# Fitting a minibinder to the helices of a bacterial lysozyme

A patch of nonpolar side chains bordered by charged ones poses two chemical problems. A binder has to cover the oily surface closely enough to exclude water, and it has to replace the hydrogen bonds of any polar group it buries. Here that patch lay on the helices of a bacterial lysozyme, and the binder was a 63-residue, three-helix minibinder. All structures and outcomes below came from computation, and none was measured.

Target sequence: MKVRTAAVGISIAVLALFEGYRQIDYSDPVGIPTACFGHTETASLGTQRDLAGCENLLINDVRERQTIVLKYAKVPLNDNQLAALTSFVYNVGEGAYRDSTLLKKLNAGDYEGACKELSRWVFADGQKLRGLERRRAQEMKLCLSPPLFGP

Starting binder: QPTAFPAEFAAEARQPDTTGLRRAFRRYWREANDDPGDVGDDVIDRQFDIALRLVRRVLEEDQ

Computed backbone of the complex, before any changes:
Amino acid sequence: MKVRTAAVGISIAVLALFEGYRQIDYSDPVGIPTACFGHTETASLGTQRDLAGCENLLINDVRERQTIVLKYAKVPLNDNQLAALTSFVYNVGEGAYRDSTLLKKLNAGDYEGACKELSRWVFADGQKLRGLERRRAQEMKLCLSPPLFGP
Amino acid sequence: QPTAFPAEFAAEARQPDTTGLRRAFRRYWREANDDPGDVGDDVIDRQFDIALRLVRRVLEEDQ
């Protein structure tokens, strides 16, 4: 099985706290078109999507990001670690993850050190953002947390 | 050691009574968004309903 479904569900719960709320109020046509839960790749002025279409985009985006996490991870991940890193990649992208000290520590077997690297990813345009600090803290807490099932 | 809320959410999503989970989601949502109470519960509850439905859908589709 390519996709780890339990971890996908956990990632969706993370994103519901940080991504989905910004897309409930559609932007007026005057502003930048924004699709759904922060999806901009296919958004354009005048394009509208119903909620069911938005939900499909989110699930597919999460599944794609999980695949990216696993593409570069050389060590096993539990569902919490996988979900946290999937949320991280959703926010920062494949390139940043691939080149990160986080991934280097992870692939060296330093799971705790890798999870703690999340706390460093709190800047946008050279500014430390409180929103990113809160998000990284939740992702790090999940990453360090024991899974509910299994060792 | 308790797990983090998102893992708890996914674990509890398929319970028939989600009243407690909804209350917990409101609390965690406000913390995550630094909201002291300015956003109405009805707005947060809509996000909860979406999240719950999606998590249930994903968990039911596991193959």

At the start, binder helices 1 and 2 lay against target I10, A13, V14, A16, L17 and F18. Helix 3 covered target I12, F37 and I59, with charged contacts at its edge. Each design was built from and compared with the reference, the best binder up to that point, beginning with the starting sequence.

## Design 1: E31W and Q47E

Relative to the reference, E31W with Q47E was predicted to favor complex formation. In helix 2, E31 had made no lasting contact, whereas W31 lay against target R134 and Q138 and formed a backbone hydrogen bond to R134. An indole offers a broad face to such long side chains, which may have helped. In helix 3, residue 47 traded target I24 for G20. Both mutations were carried forward.

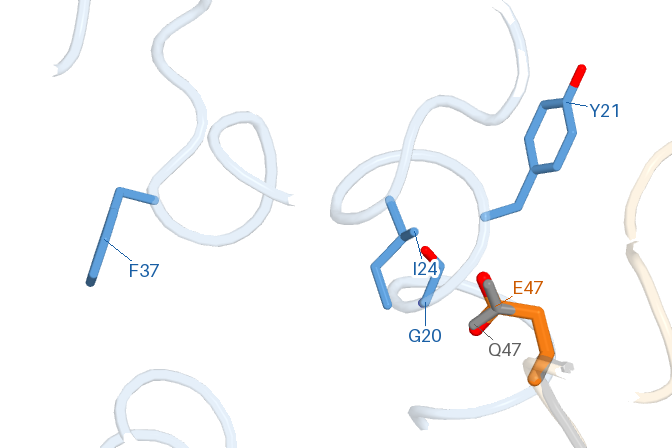
Q47E near target G20, Y21 and I24, with the old side chain gray, the new one orange and target residues blue. Throughout, dashed lines are the polar contacts of just the one model drawn; the text goes by what most predictions agree on, which may be fewer bonds.

## Design 2: A10N, F25L and L59V

The binder carrying A10N, F25L and L59V was modelled as a much looser binder than the reference. No reliable pose emerged. Binder A10 had touched target I10 and F149, F25 had covered target A16 and L17, and L59 had met target T5. Making one contact polar and shrinking two others plausibly weakened all three helices' hold. The reference stayed.

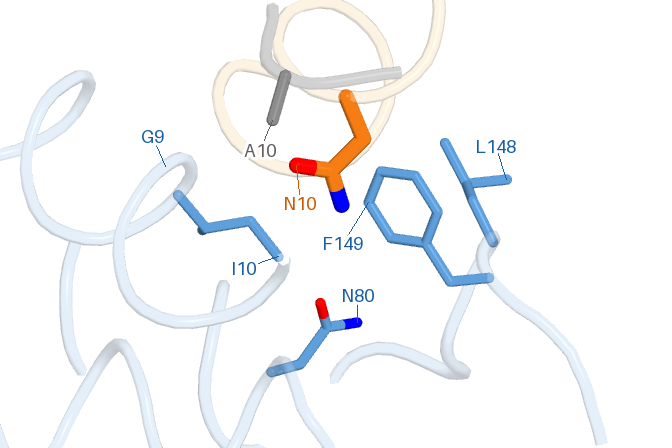
A10N, overlaid on the reference pose, near target G9, I10 and F149.

## Design 3: Q1Y, L54Q and V58M

Once Q1Y, L54Q and V58M were in the sequence, predicted affinity was far lower. The complex could not be placed with confidence. Binder Q1 had touched target P146, while L54 and V58 in helix 3 had together covered target V8, I12 and I59. An amide among those hydrocarbons would be costly to bury, though its effect was not isolated. All three mutations were dropped.

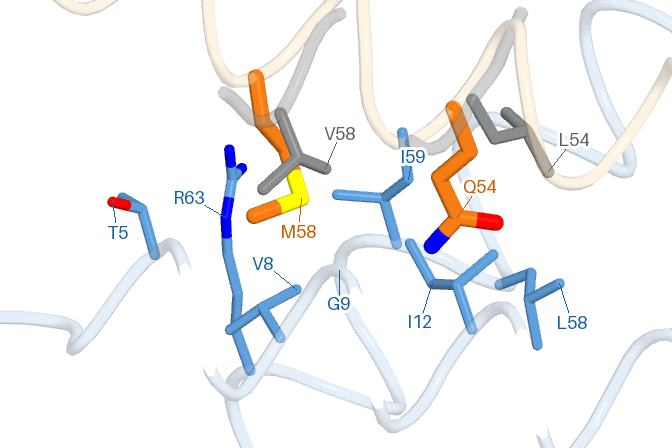
V58M and L54Q, overlaid on the reference pose, near target V8, I12 and I59.

## Design 4: N33Q, L54I and E60R

With N33Q, L54I and E60R in place, the binder was expected to bind more tightly. I54 kept leucine's contacts with target I12, E55 and I59 and added F37, suggesting that the differently branched chain fitted better. Q33, at the end of helix 2, preserved the hydrogen bond to the backbone of target L17. Residue 60 made no stable contact in either form. This design became the reference.

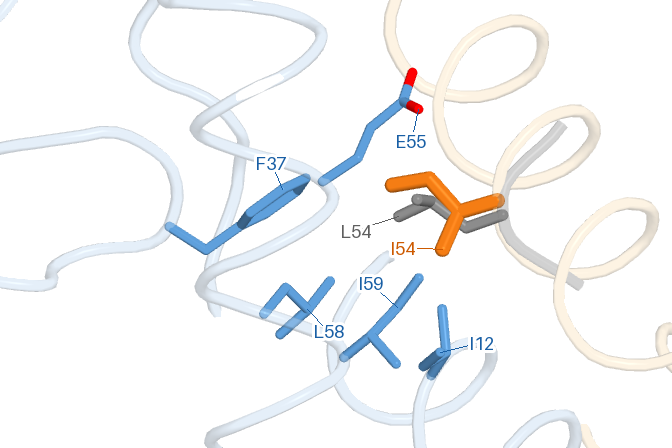
L54I among target I12, F37, E55 and I59.

## Design 5: Y28I, A51R and E61I

Y28I, A51R and E61I together appeared in the model to disfavor complex formation strongly. I28 still touched target L17. In helix 3, A51 had only grazed target A16, whereas R51 reached A16, F37 and the backbone of E19. However, I61 could not keep the salt bridge to target R63, and binder F25 and D34 lost contacts too. The arginine may have crowded the interface. The reference was retained.

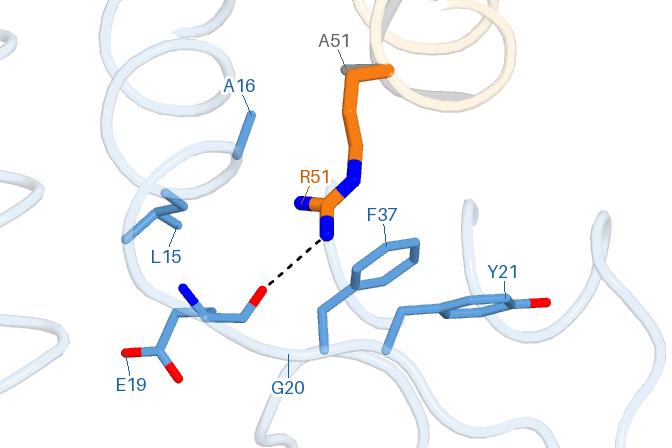
A51R near target A16, E19 and F37.

## Design 6: E47W, R57V and E61Q

The combination of E47W, R57V and E61Q gave a far looser predicted binder. W47 spread over target A16, G20, I24 and A35, but lost glutamate's hydrogen bond to the backbone of target Y21. V57 gave up a hydrogen bond to target N56, and Q61 reduced the salt bridge with target R63 to a neutral hydrogen bond. The added bulk apparently did not repay these polar losses along helix 3, and nothing was kept.

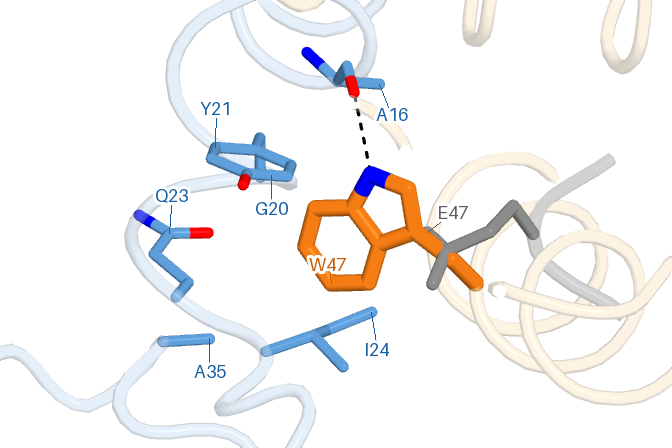
E47W near target A16, G20, Y21 and I24.

## Design 7: Y28E, D34G and D38G

Once Y28E, D34G and D38G were introduced, computed affinity was higher. E28 still lay against target L17, G34 surrendered salt bridges to target R130 and R134, and residue 38 remained out of contact. These local changes did not explain the gain. Elsewhere, binder P2 settled onto target A137, Q138 and K141, and the loop glycines may have allowed a small adjustment in fit. This design became the reference.

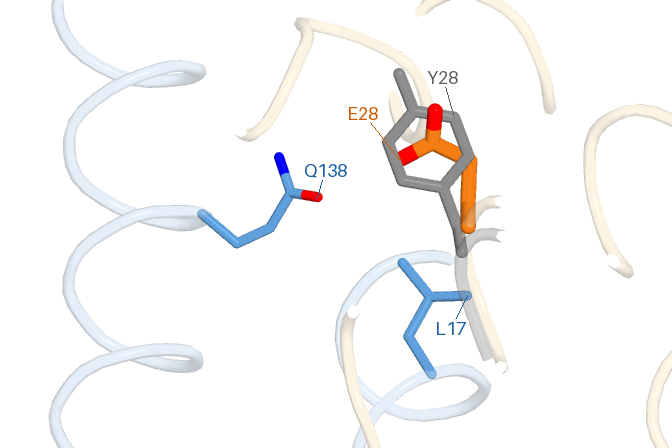
Y28E beside target L17 and Q138.

## Design 8: W31D and G34D

The W31D and G34D variant was predicted to bind more loosely. D34 restored the salt bridge to target R134, but the short D31 scarcely reached that arginine, which tryptophan had covered. Binder P2 also lost its contacts. The recovered charge pair seemed insufficient to offset the lost packing, so the reference stood.

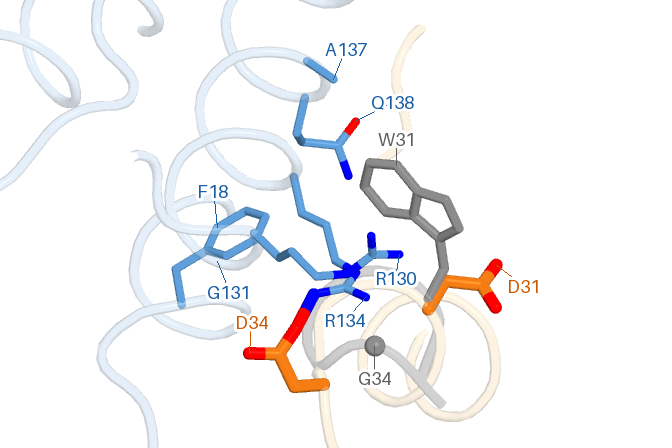
W31D and G34D near target R130, R134 and Q138.

## Design 9: F9Y, E28S and I54F

Relative to the reference, F9Y, E28S and I54F were computed to disfavor the complex heavily. No dependable pose was found. Binder F9 had rested on target A13, E28 on target L17, and I54 among target I12, F37, E55, L58 and I59. A rigid ring may have been too large for that last site, although the other mutations could also have contributed. The design was discarded.

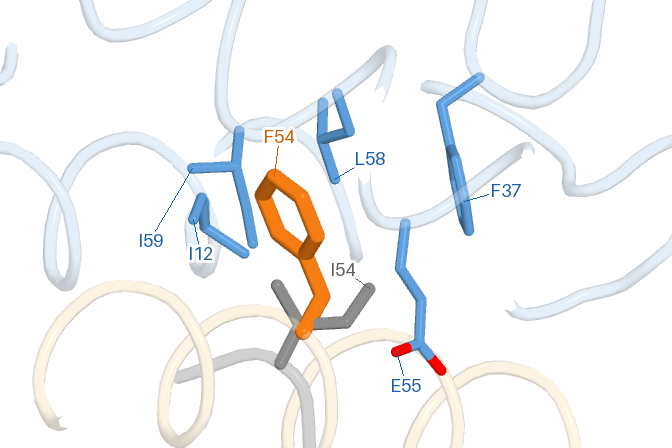
I54F, overlaid on the reference pose, among target I12, F37, L58 and I59.

## Design 10: Q33V and R46K

With Q33V and R46K, the modelled binder was looser than the reference. Valine has no side-chain donor, and the hydrogen bond to the backbone of target L17 disappeared. Binder R46 had only brushed target Y21, so position 33 seemed the likelier cause. Neither mutation was kept.

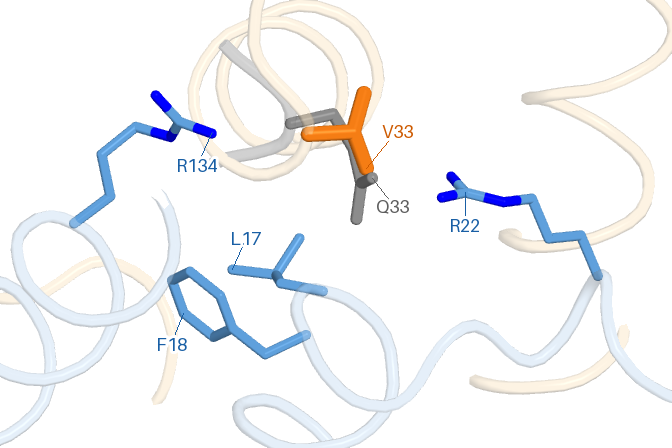
Q33V near target L17, F18 and R134.

## Design 11: A32D and E47Q

After A32D and E47Q, expected affinity fell sharply. A32 had nestled against target L17 and F18, with a backbone hydrogen bond to target R134. D32 kept only F18 and bonded to target Q138 instead, while Q47 gained hydrogen bonds to the target backbone at A16 and E19. The cost of a carboxylate beside nonpolar residues may have outweighed these new bonds. The reference was unchanged.

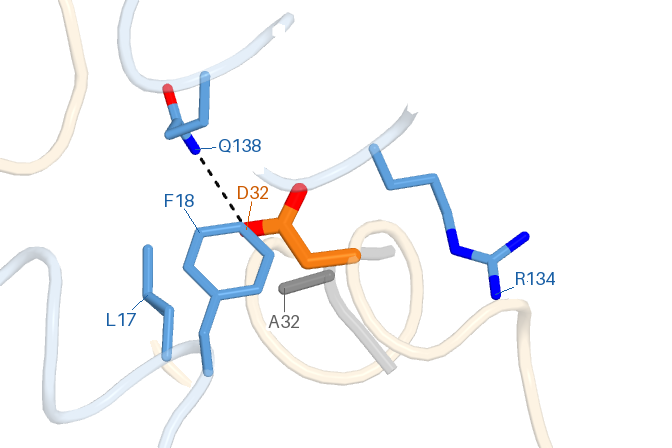
A32D near target L17, F18, R134 and Q138.

## Design 12: F25Y and A32I

On taking F25Y and A32I, the binder was predicted to bind much more loosely. Y25 kept target L17 but lost A16. I32 still touched target L17 and F18, yet its backbone bond to R134 was gone. Since isoleucine is nonpolar, size as well as charge seemed to matter at position 32. Both mutations were dropped.

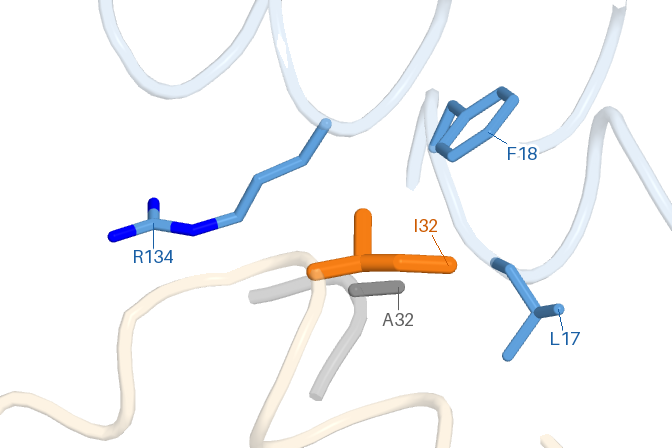
A32I near target L17, F18 and R134.

## Design 13: Q33E and R53Y

Q33E with R53Y was predicted to disfavor complex formation. Glutamate matches glutamine in shape but lacks its donor, and the bond to the backbone of target L17 was lost. In helix 3, Y53 touched target E55 but could not replace arginine's salt bridge. Either loss could have explained the decline, and the reference stayed.

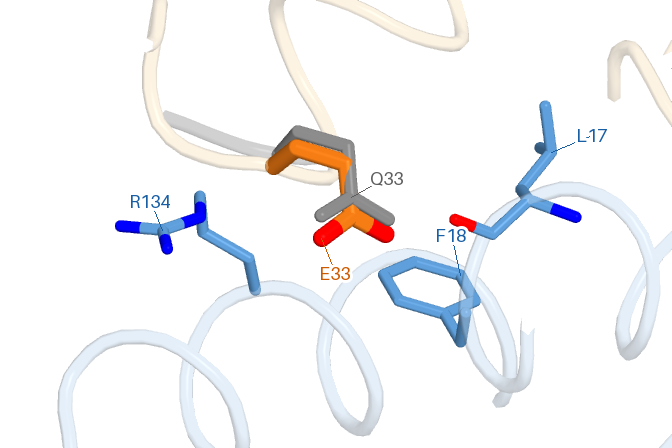
Q33E near target L17, F18 and R134.

## Design 14: F25W, A51F and V55S

The F25W, A51F and V55S design was a looser binder in the prediction. W25 retained target A16 and L17, and F51 reached target A16, F37 and L58. However, S55 lost valine's packing on target G9 and I12, while binder E28 and W29 came away from target L17. The larger rings may have propped the surfaces apart. None of the mutations was carried forward.

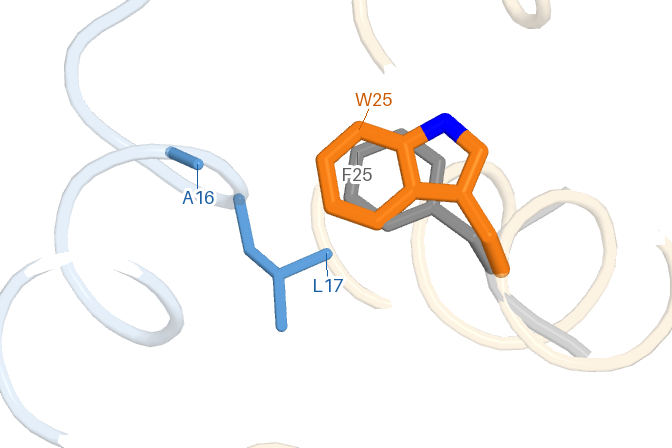
F25W against target A16 and L17.

## Design 15: P6L and Q33M

Once P6L and Q33M were present, modelled affinity was much lower. In helix 1, L6 kept target A13 and V14 but exchanged Q138 for L17, and binder P2 lost its contacts. Proline's rigidity may have helped position the N-terminus. M33, like valine and glutamate, could not donate to the backbone of target L17. The reference was retained.

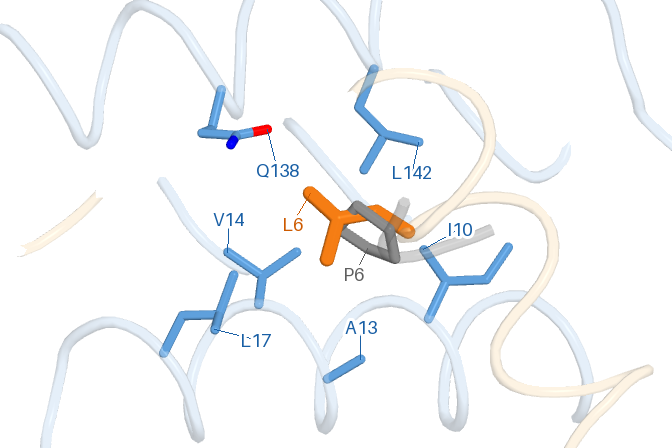
P6L near target A13, V14, L17 and Q138.

## Design 16: T3L, F25I and E28Q

With T3L, F25I and E28Q, the binder was expected to bind far more loosely. Its placement was too uncertain to assign contacts. Binder T3 had made a backbone hydrogen bond to target Q138, and F25 and E28 had both met target L17. As in design 2, an aliphatic residue 25 may have covered too little, but neither design tested that alone. The mutations were discarded.

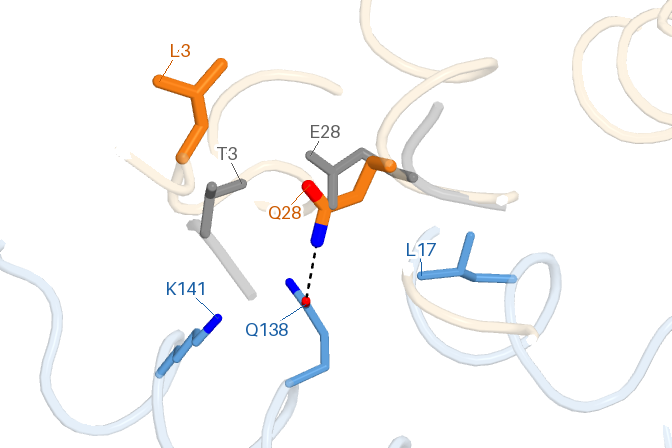
E28Q and T3L, overlaid on the reference pose, near target L17, Q138 and K141.

## Design 17: A4E, W31Y and V58H

Against the reference, A4E, W31Y and V58H were modelled as strongly disfavoring the complex. E4 gained target K141 and L142, but Y31 hardly reached target R134, and binder P2 lost its hold. H58 added hydrogen bonds to target T5 and R63, yet placed a polar ring against target V8, I12 and I59, where burial may have been costly. The reference stood.

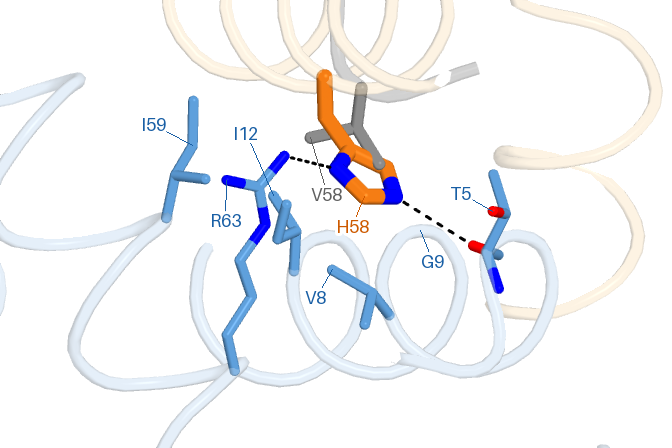
V58H near target T5, V8, I12, I59 and R63.

## Design 18: W31E, A32W and E47W

W31E, A32W and E47W produced a much looser predicted binder. E31 made little contact with target R134. W32 spread across target V14, L17, F18 and Q138 but lost the backbone bond to R134, and W47 met target G20, Y21 and F37. The pose shifted, perhaps to make room for the new indoles. Nothing was kept.

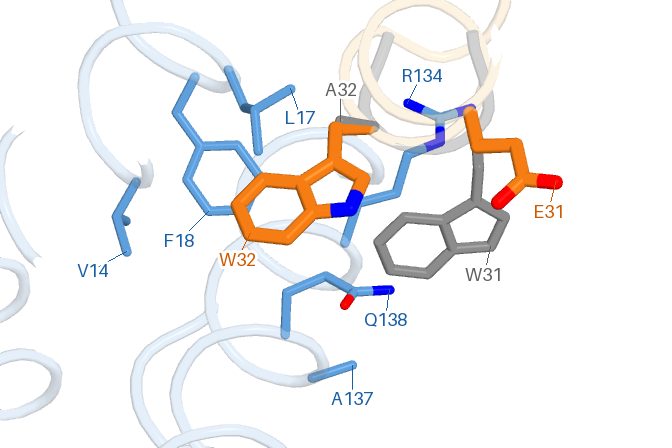
A32W and W31E near target L17, F18, R134 and Q138.

## Design 19: F9T, G34S and R46N

Once F9T, G34S and R46N were in the sequence, predicted affinity dropped steeply. T9 still touched target A13, while residues 34 and 46 had little contact to lose. The local changes explained little, but binder T3 and A32 lost their backbone hydrogen bonds and P6 left target A13, suggesting a wider disturbance. The reference stayed.

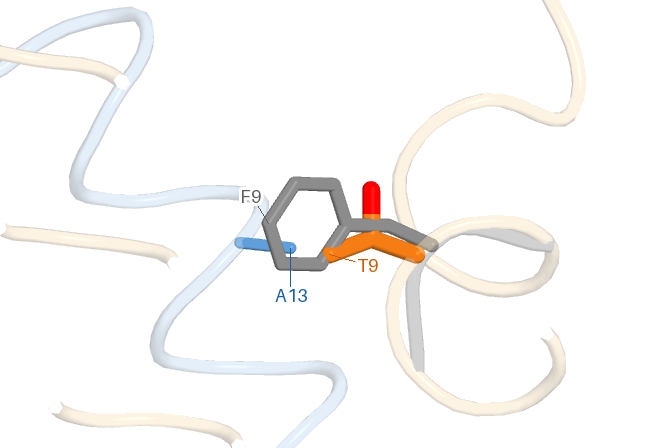
F9T beside target A13.

## The final binder

Design 7 was the best overall. It carried Y28E, E31W, N33Q, D34G, D38G, Q47E, L54I and E60R, and was predicted to bind far better than the start, with a confidently modelled interface.

Final binder: QPTAFPAEFAAEARQPDTTGLRRAFRREWRWAQGDPGGVGDDVIDREFDIALRIVRRVLREDQ

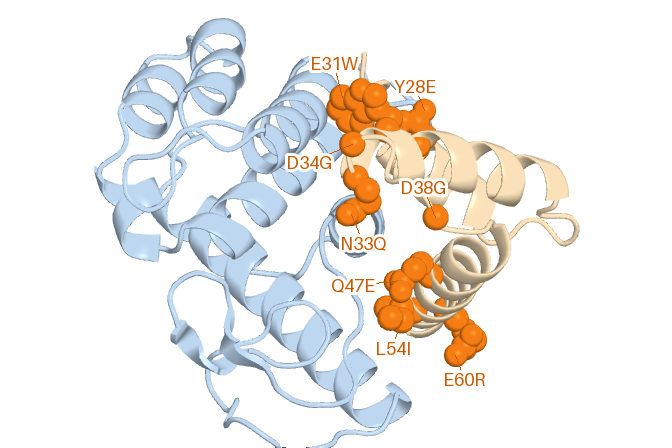
The final complex, with the target pale blue, the binder pale orange and side chains that differ from the start as orange spheres.

## What this target wanted

Because mutations came in groups, preferences at single positions remained inferences. The predictions favored close nonpolar coverage of target A13, V14, A16 and L17 by binder P6, F9, F25 and W29. Along helix 3, they favored medium-sized aliphatic residues, I54, V55 and V58, against target V8, I12, F37 and I59.

Near target F18 and R134, the favored arrangement was a broad tryptophan at binder position 31, a small alanine at 32 and an amide at 33 to donate to the backbone of target L17. At the edges, it included binder R53 and R57 paired with target E55, and binder P2 resting on target A137, Q138 and K141.

The predictions argued against enlarging binder positions 32 and 51, removing the donor at 33, and placing polar or aromatic side chains at 54 and 58. New contacts often accompanied weaker predicted binding when existing packing or backbone hydrogen bonds were lost.